Shaping a nanobody against a winged helix-turn-helix regulator

The starting design is a nanobody of 119 residues that finds no reliable placement on its target, a winged helix-turn-helix transcriptional regulator from the Parcubacteria group.

Target sequence: MNIKTWVKIFKALGNEGRIKILKFLFDGKERTVSEIKDEIGISLKATSKHLISLDNLGFLESSGKNGRVWYKIDLSSHPKVKEILRRIF

Starting nanobody: QVQLVESGGGMVQPGGSLRLSCAASGFTLDDYYMSWVRRAPGKGPEWVSYILADSSHTLYADSVKGRFTISRDNAKNTLYLQMNSLKPEDTALYYCARHSDETDEPDYWGQGTQVTVSS

Computed backbone of the complex, before any changes:
């Protein structure tokens, strides 16, 4: 993984909302957008922007089922990030 | 007060295209995540696409992935579904739905617009 990619990752992790989302999802359970919003304590729109940012980095898995959008953590492509977060959480 | 009005349905041959519109009033479309749901004859609802409150994040059912594109125009407060490479199995009544920011469940939808794909 090159330095530019690490800078992108650290910029993404340098946000309170995104760290809280990753912590909430770190147990591997699927959660709805509203459940994440309530845990983080911010607006739905702001929650959605954070989820999009994390999903675009490949940190989350998203799915549509039962008329809802669900997220879970997926750091299988980012083992070094997973280890860093495991030590912090 | 909250209203969703779907349009753009019609009859089309297999392989054809349609663009559905959903005009929203009584709320700001960009503040909610929205979806397109379809109901084929004799079947329950199938969610075919979602768009989160930020327009850049979209999800699709496997059955429509690569053929359908959800989008929104916040200036017009309108949601769209571009449907390409249509198949007979896409025949259904199509609704747009607003999802509750409290429960994630759909809390409003319109009367729907019929899409019929047949030769």
């Amino acid at each position: 993984m090159n330095i530019k990619t690490w800078v992108k990752i650290f910029k993404a992790l340098g946000n309170e909302g995104r760290i809280k989302i990753l912590k909430f999802l770190f147990d591997g359970k699927e959660r709805t957008v509203s459940e994440i919003k309530d845990e983080i304590g911010i607006s739905l729109k702001a929650t959605s922007k954070h989820l999009i940012s994390l999903d675009n980095l490949g940190f989350l898995e998203s799915s549509g089922k039962n008329g809802r959008v669900w997220y879970k953590i997926d750091l299988s492509s980012h083992p070094k990030v997973k280890e860093i977060l495991r030590r912090i959480f | 007060q909250v209203q969703l009005v779907e349009s753009g349905g019609g009859m089309v041959q297999p392989g054809g295209s349609l663009r559905l519109s959903c005009a929203a009033s009584g709320f700001t479309l960009d503040d909610y995540y929205m979806s397109w749901v379809r109901r084929a004859p004799g079947k329950g609802p199938e969610w075919v696409s979602y768009i989160l409150a930020d327009s850049s994040h979209t999800l699709y059912a496997d059955s429509v992935k690569g053929r359908f594109t959800i989008s929104r125009d916040n200036a017009k407060n309108t949601l769209y579904l571009q449907m390409n490479s249509l198949k007979p199995e896409d025949t259904a009544l199509y609704y747009c739905a607003r999802h509750s920011d409290e429960t994630d469940e759909p809390d409003y939808w319109g009367q729907g617009t019929q899409v019929t794909v047949s030769s």

Every structure and outcome here is computed, and none has been confirmed by experiment. Residues are numbered sequentially along each chain, not by an antibody scheme. Each step makes one or more substitutions in the current lead, the best nanobody so far, and only improvements are carried forward.

Do E102Y and T103Q, made together in the CDR3 loop, damage the interface? Yes, predicted binding suffers, and both are dropped. An acid becomes an aromatic residue and its polar neighbour grows longer, but neither design has a dependable pose, so contacts cannot explain the loss.

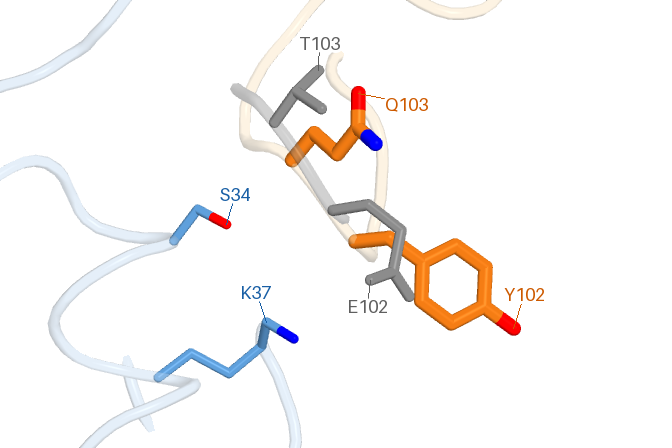
E102Y and T103Q with target S34 and K37, showing old side chains in gray, new ones in orange and target residues in blue. Only one of the repeated predictions is pictured each time, with dashes for its possible hydrogen bonds; the text follows the consensus of the predictions, so the two can differ.

Is there any binding benefit from Y50L in CDR2? None: it is a predicted liability, and Y50 stays. Leucine lacks tyrosine's ring and hydroxyl, though with both placements uncertain, no particular contact can be blamed.

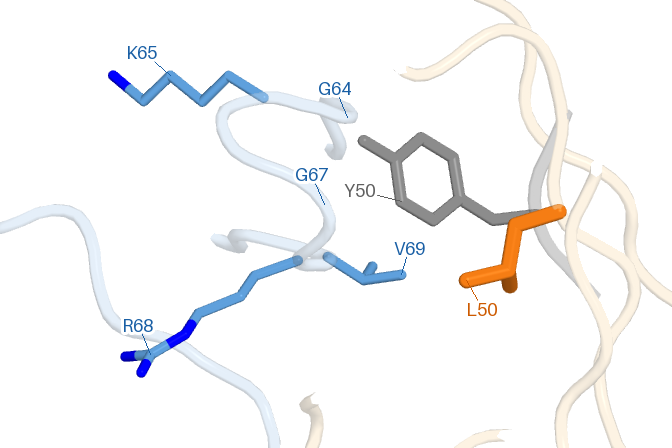
Y50L with target G64, K65, G67, R68 and V69.

Should the pairing of L29V in CDR1 and H57K in CDR2 be avoided? No, it boosts predicted binding and becomes the current lead. The nanobody now settles into a definite pose, where K57 forms a salt bridge with D55 on a target helix and V29 makes no consistent contact. The charge pair is a plausible cause, but this step cannot separate the two substitutions.

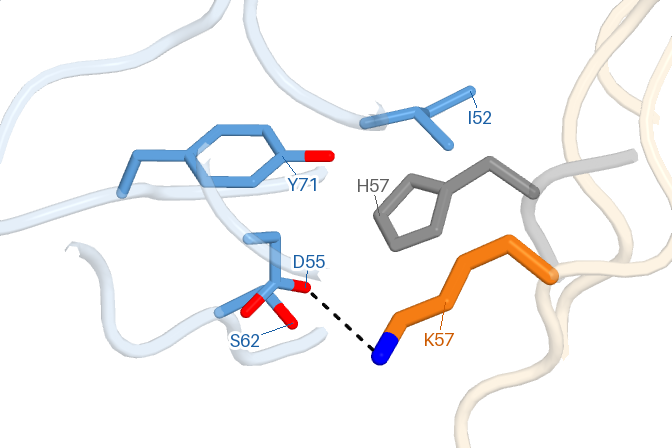
H57K with target I52, D55, S62 and Y71.

Is L52F in CDR2 predicted to improve on the current lead? No, it is a setback, and L52 stays. The leucine rests against target I52 in a hydrophobic contact, and with phenylalanine the pose becomes uncertain. The larger ring may be hard to accommodate among its present neighbours.

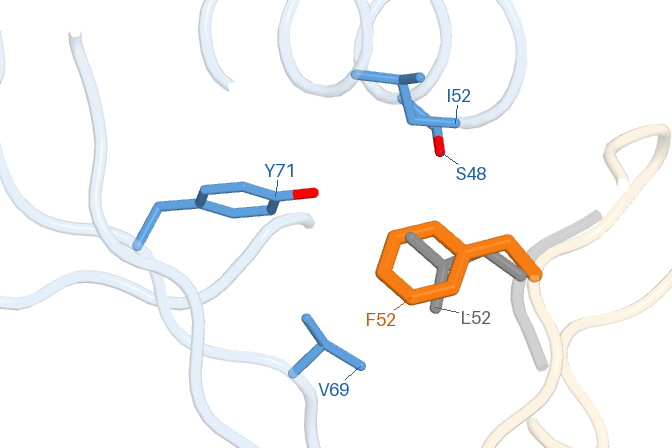
L52F with target S48, I52, V69 and Y71.

Does T103N in CDR3 harm the interface? Yes, binding is expected to weaken, so threonine remains. T103 only grazes target S34 and L44, yet asparagine leaves the nanobody without a clear placement. Such faint contacts do not account for the result.

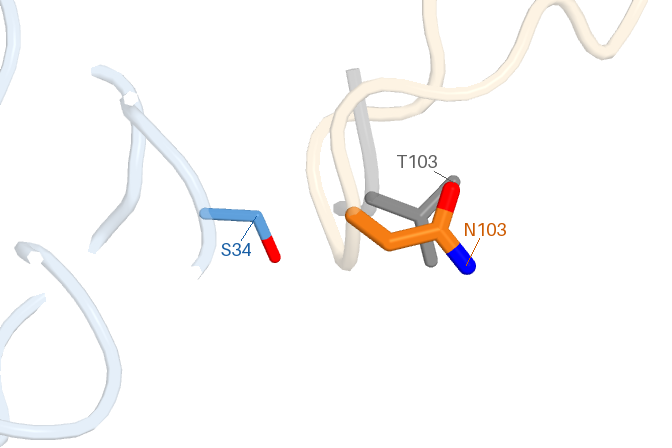
T103N with target S34.

Does binding gain anything from Y50H in CDR2? No, it carries a large predicted cost and is discarded. Y50 lies against target G64, G67 and V69 and hydrogen bonds to the backbone of target K65 and G67, where two strands join through a turn. Histidine gives no reliable pose, perhaps because its shorter side chain cannot both cover the turn and reach that backbone. Leucine would fall short in a similar way.

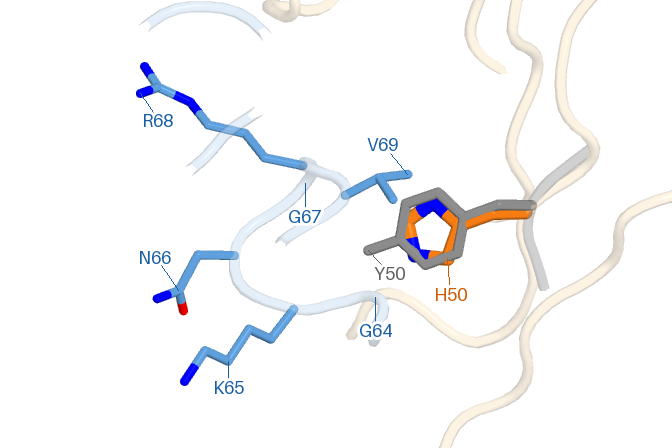
Y50H with target G64 through V69.

Should D101L in CDR3 be avoided? Not necessarily; it is about neutral in the prediction, and the current lead stands. Aspartate and leucine each just brush target L44, which suggests that the added hydrophobic surface finds little to bury itself against.

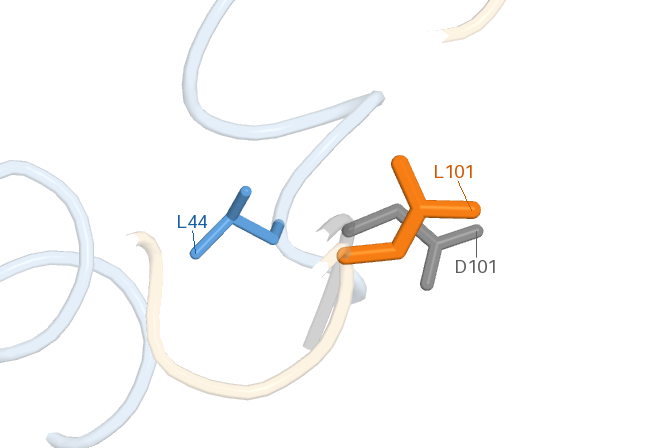
D101L with target L44.

Is the CDR3 variant with E102M and D104W an improvement? No, it is predicted to be far worse and is set aside. In the current lead, the backbone of E102 hydrogen bonds to target K37. D104 hydrogen bonds to the backbone of target S34 and lies against target R68, forming a salt bridge. Exchanging both acids for larger, hydrophobic residues unsettles the pose, and either could be responsible.

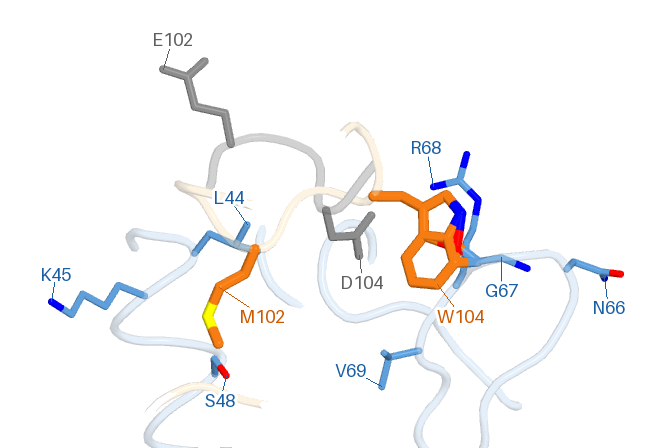
E102M and D104W with target L44, K45, S48 and N66 through V69.

Do L52G and K57T in CDR2 damage the interface? Yes, modelled binding suffers badly, and neither is kept. Glycine removes the side chain that meets target I52, while threonine removes the charge that pairs with target D55. No dependable placement survives, and the share of each loss is unknown.

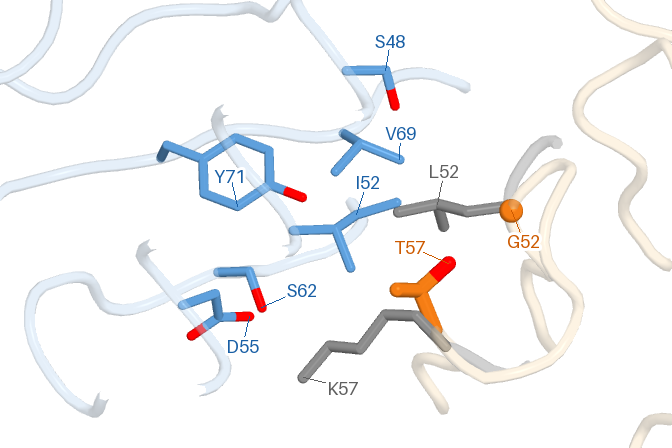
L52G and K57T laid onto the earlier design's pose, with target S48, I52, D55, S62, V69 and Y71.

Is there any benefit from K57S alone? None: it is a severe predicted liability, and K57 stays. Short, neutral serine cannot replace the salt bridge to target D55, and the pose becomes uncertain. This single substitution supports the inference that the long, positive lysine helps anchor CDR2.

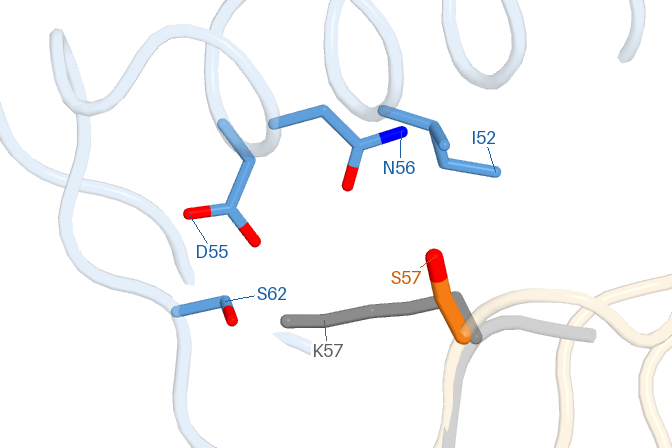
K57S laid onto the earlier design's pose, with target I52, D55, N56 and S62.

Should D54E in CDR2 with D104W in CDR3 be avoided? Yes, predicted binding drops, and the pair is rejected. D54 only skims target K45, whereas D104 engages target S34 and R68, and the variant has no settled pose. Both variants containing W104 lose, which casts suspicion on its bulk, although neither tests it alone.

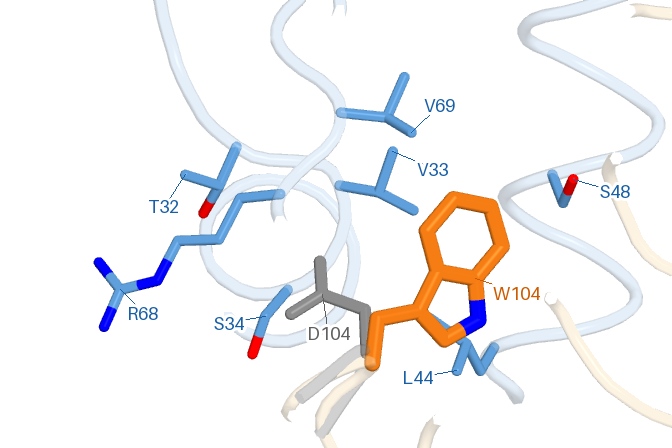
D104W with target T32, V33, S34, L44, S48, R68 and V69.

Do T103F and P106Y in CDR3 improve on the current lead? No, they are a large predicted setback and are left behind. T103 lightly touches target S34 and L44, as P106 does target G67, and the variant cannot be placed reliably. These slight contacts explain little; the two rings may crowd the loop, or losing proline may change its shape.

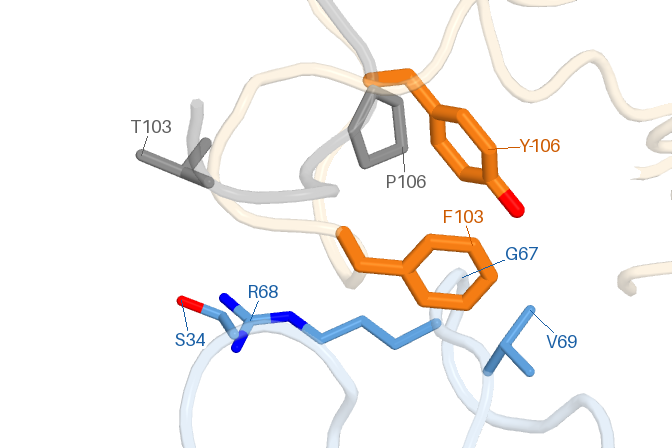
T103F and P106Y laid onto the earlier design's pose, with target S34, G67, R68 and V69.

Does A53I in CDR2 hurt the interface? No, it benefits predicted binding and joins the current lead. Alanine hardly reaches target I52, while isoleucine sits against target K45, plausibly using the hydrocarbon stretch of that lysine. Nearby, binder K57 gains a hydrogen bond to target S62.

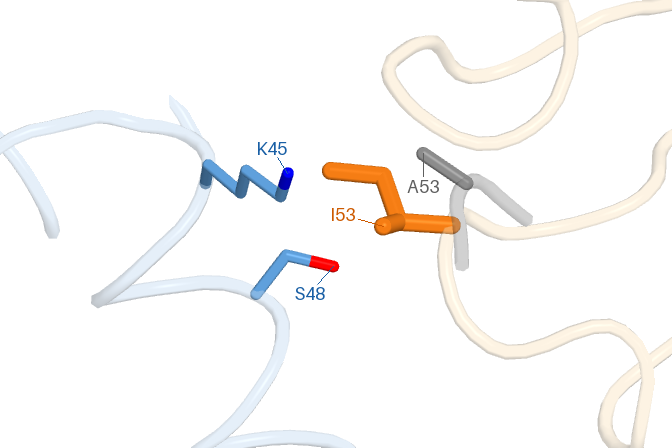
A53I with target K45 and S48.

Is anything gained from E105G in CDR3? Yes, there is a predicted benefit, and it is kept. E105 lies along target R68 and forms a salt bridge with it, whereas glycine only grazes target G67 and R68. Meanwhile, binder Y50 regains its hydrogen bond to the backbone of target K65. A smaller, more flexible residue may let the nanobody seat better on the turn, outweighing the lost charge pair.

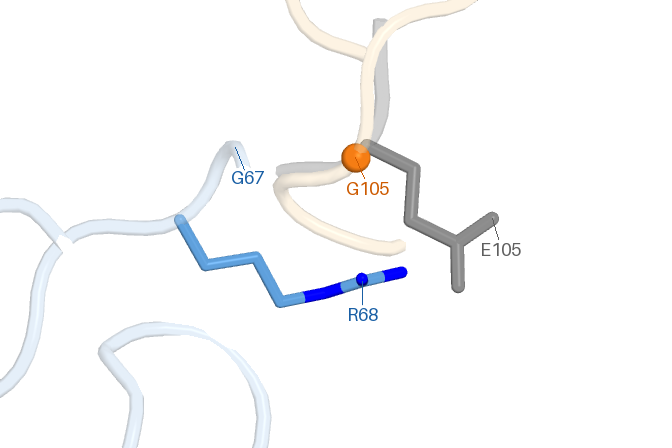
E105G with target G67 and R68.

Should L52F combined with S56D in CDR2 be avoided? No, the pair boosts computed binding and is carried forward. F52 meets target I52 and V69, as leucine does by now, while D56 gives up serine's contact with target I52. Elsewhere, binder Y33 gains packing against target L44, and binder D54 closes on target K45 in a salt bridge. Since L52F alone loses in an earlier background, its effect seems to depend on context, whether S56D or the substitutions kept in between.

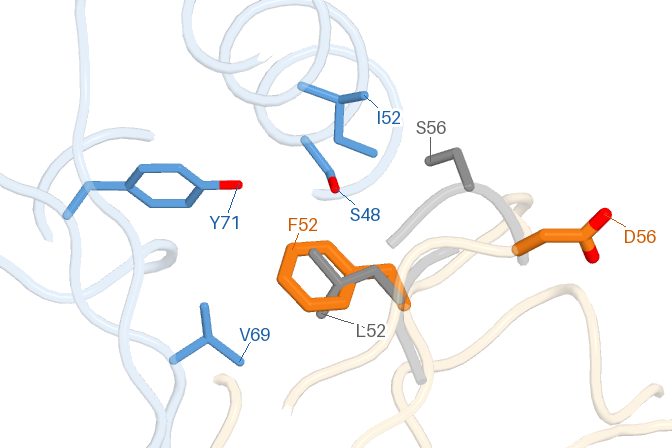
L52F and S56D with target S48, I52, V69 and Y71.

Is D104G in CDR3 predicted to improve on the current lead? Yes, it is an improvement, and it is adopted. D104 hydrogen bonds to the backbone of target V33 and S34, rests against target S34 and R68, and forms a salt bridge with that arginine. Glycine only brushes target S34, G67 and R68, but the backbone of binder E102 gains a hydrogen bond to target S34. Together with the tryptophan variants, this suggests that room or flexibility matters more here than charge.

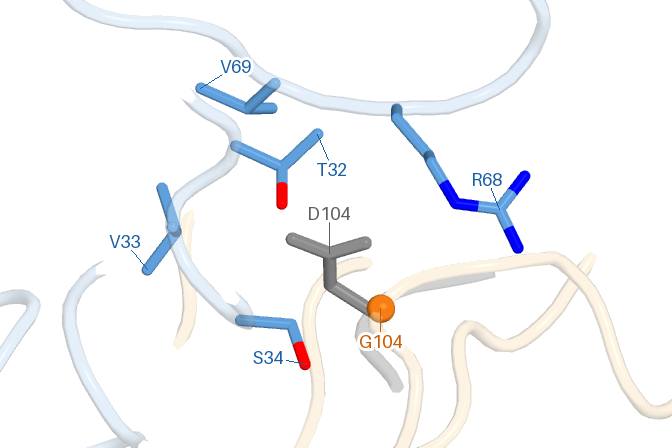
D104G with target T32, V33, S34, R68 and V69.

The best design overall carries L29V, L52F, A53I, S56D, H57K, D104G and E105G. It is predicted to be far better than the start, with a confidently modelled interface.

Final nanobody: QVQLVESGGGMVQPGGSLRLSCAASGFTVDDYYMSWVRRAPGKGPEWVSYIFIDSDKTLYADSVKGRFTISRDNAKNTLYLQMNSLKPEDTALYYCARHSDETGGPDYWGQGTQVTVSS

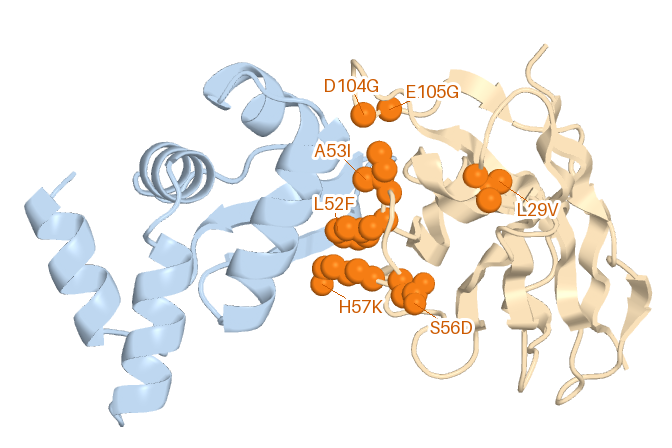
The whole final complex, with the target in pale blue, the binder in pale orange and side chains that differ from the start as orange spheres.

Against this target, the predictions favor an interface built mainly on CDR2. They prefer tyrosine at binder position 50, to cover the target's turn and bond to its backbone, and lysine at 57, to pair with target D55. Hydrophobic side chains fill in around these: binder F52 meets target I52, V69 and Y71, and binder L59 meets target S63 and V69. Target K45 takes both packing from binder I53 and a salt bridge from binder D54.

Other binder residues extend the surface, though their contributions are not tested individually. Y33 lies against target V33, L44, S48 and V69 and hydrogen bonds to that serine, framework W47 and CDR3 H99 contact the target's turn, and the backbone of E102 bonds to target S34 and K37.

In CDR3, the predictions favor glycine at 104 and 105, even at the price of salt bridges to target R68. They argue against shortening binder Y50 or K57, against asparagine at 103, and against the combinations tried that add bulky aromatic residues to CDR3.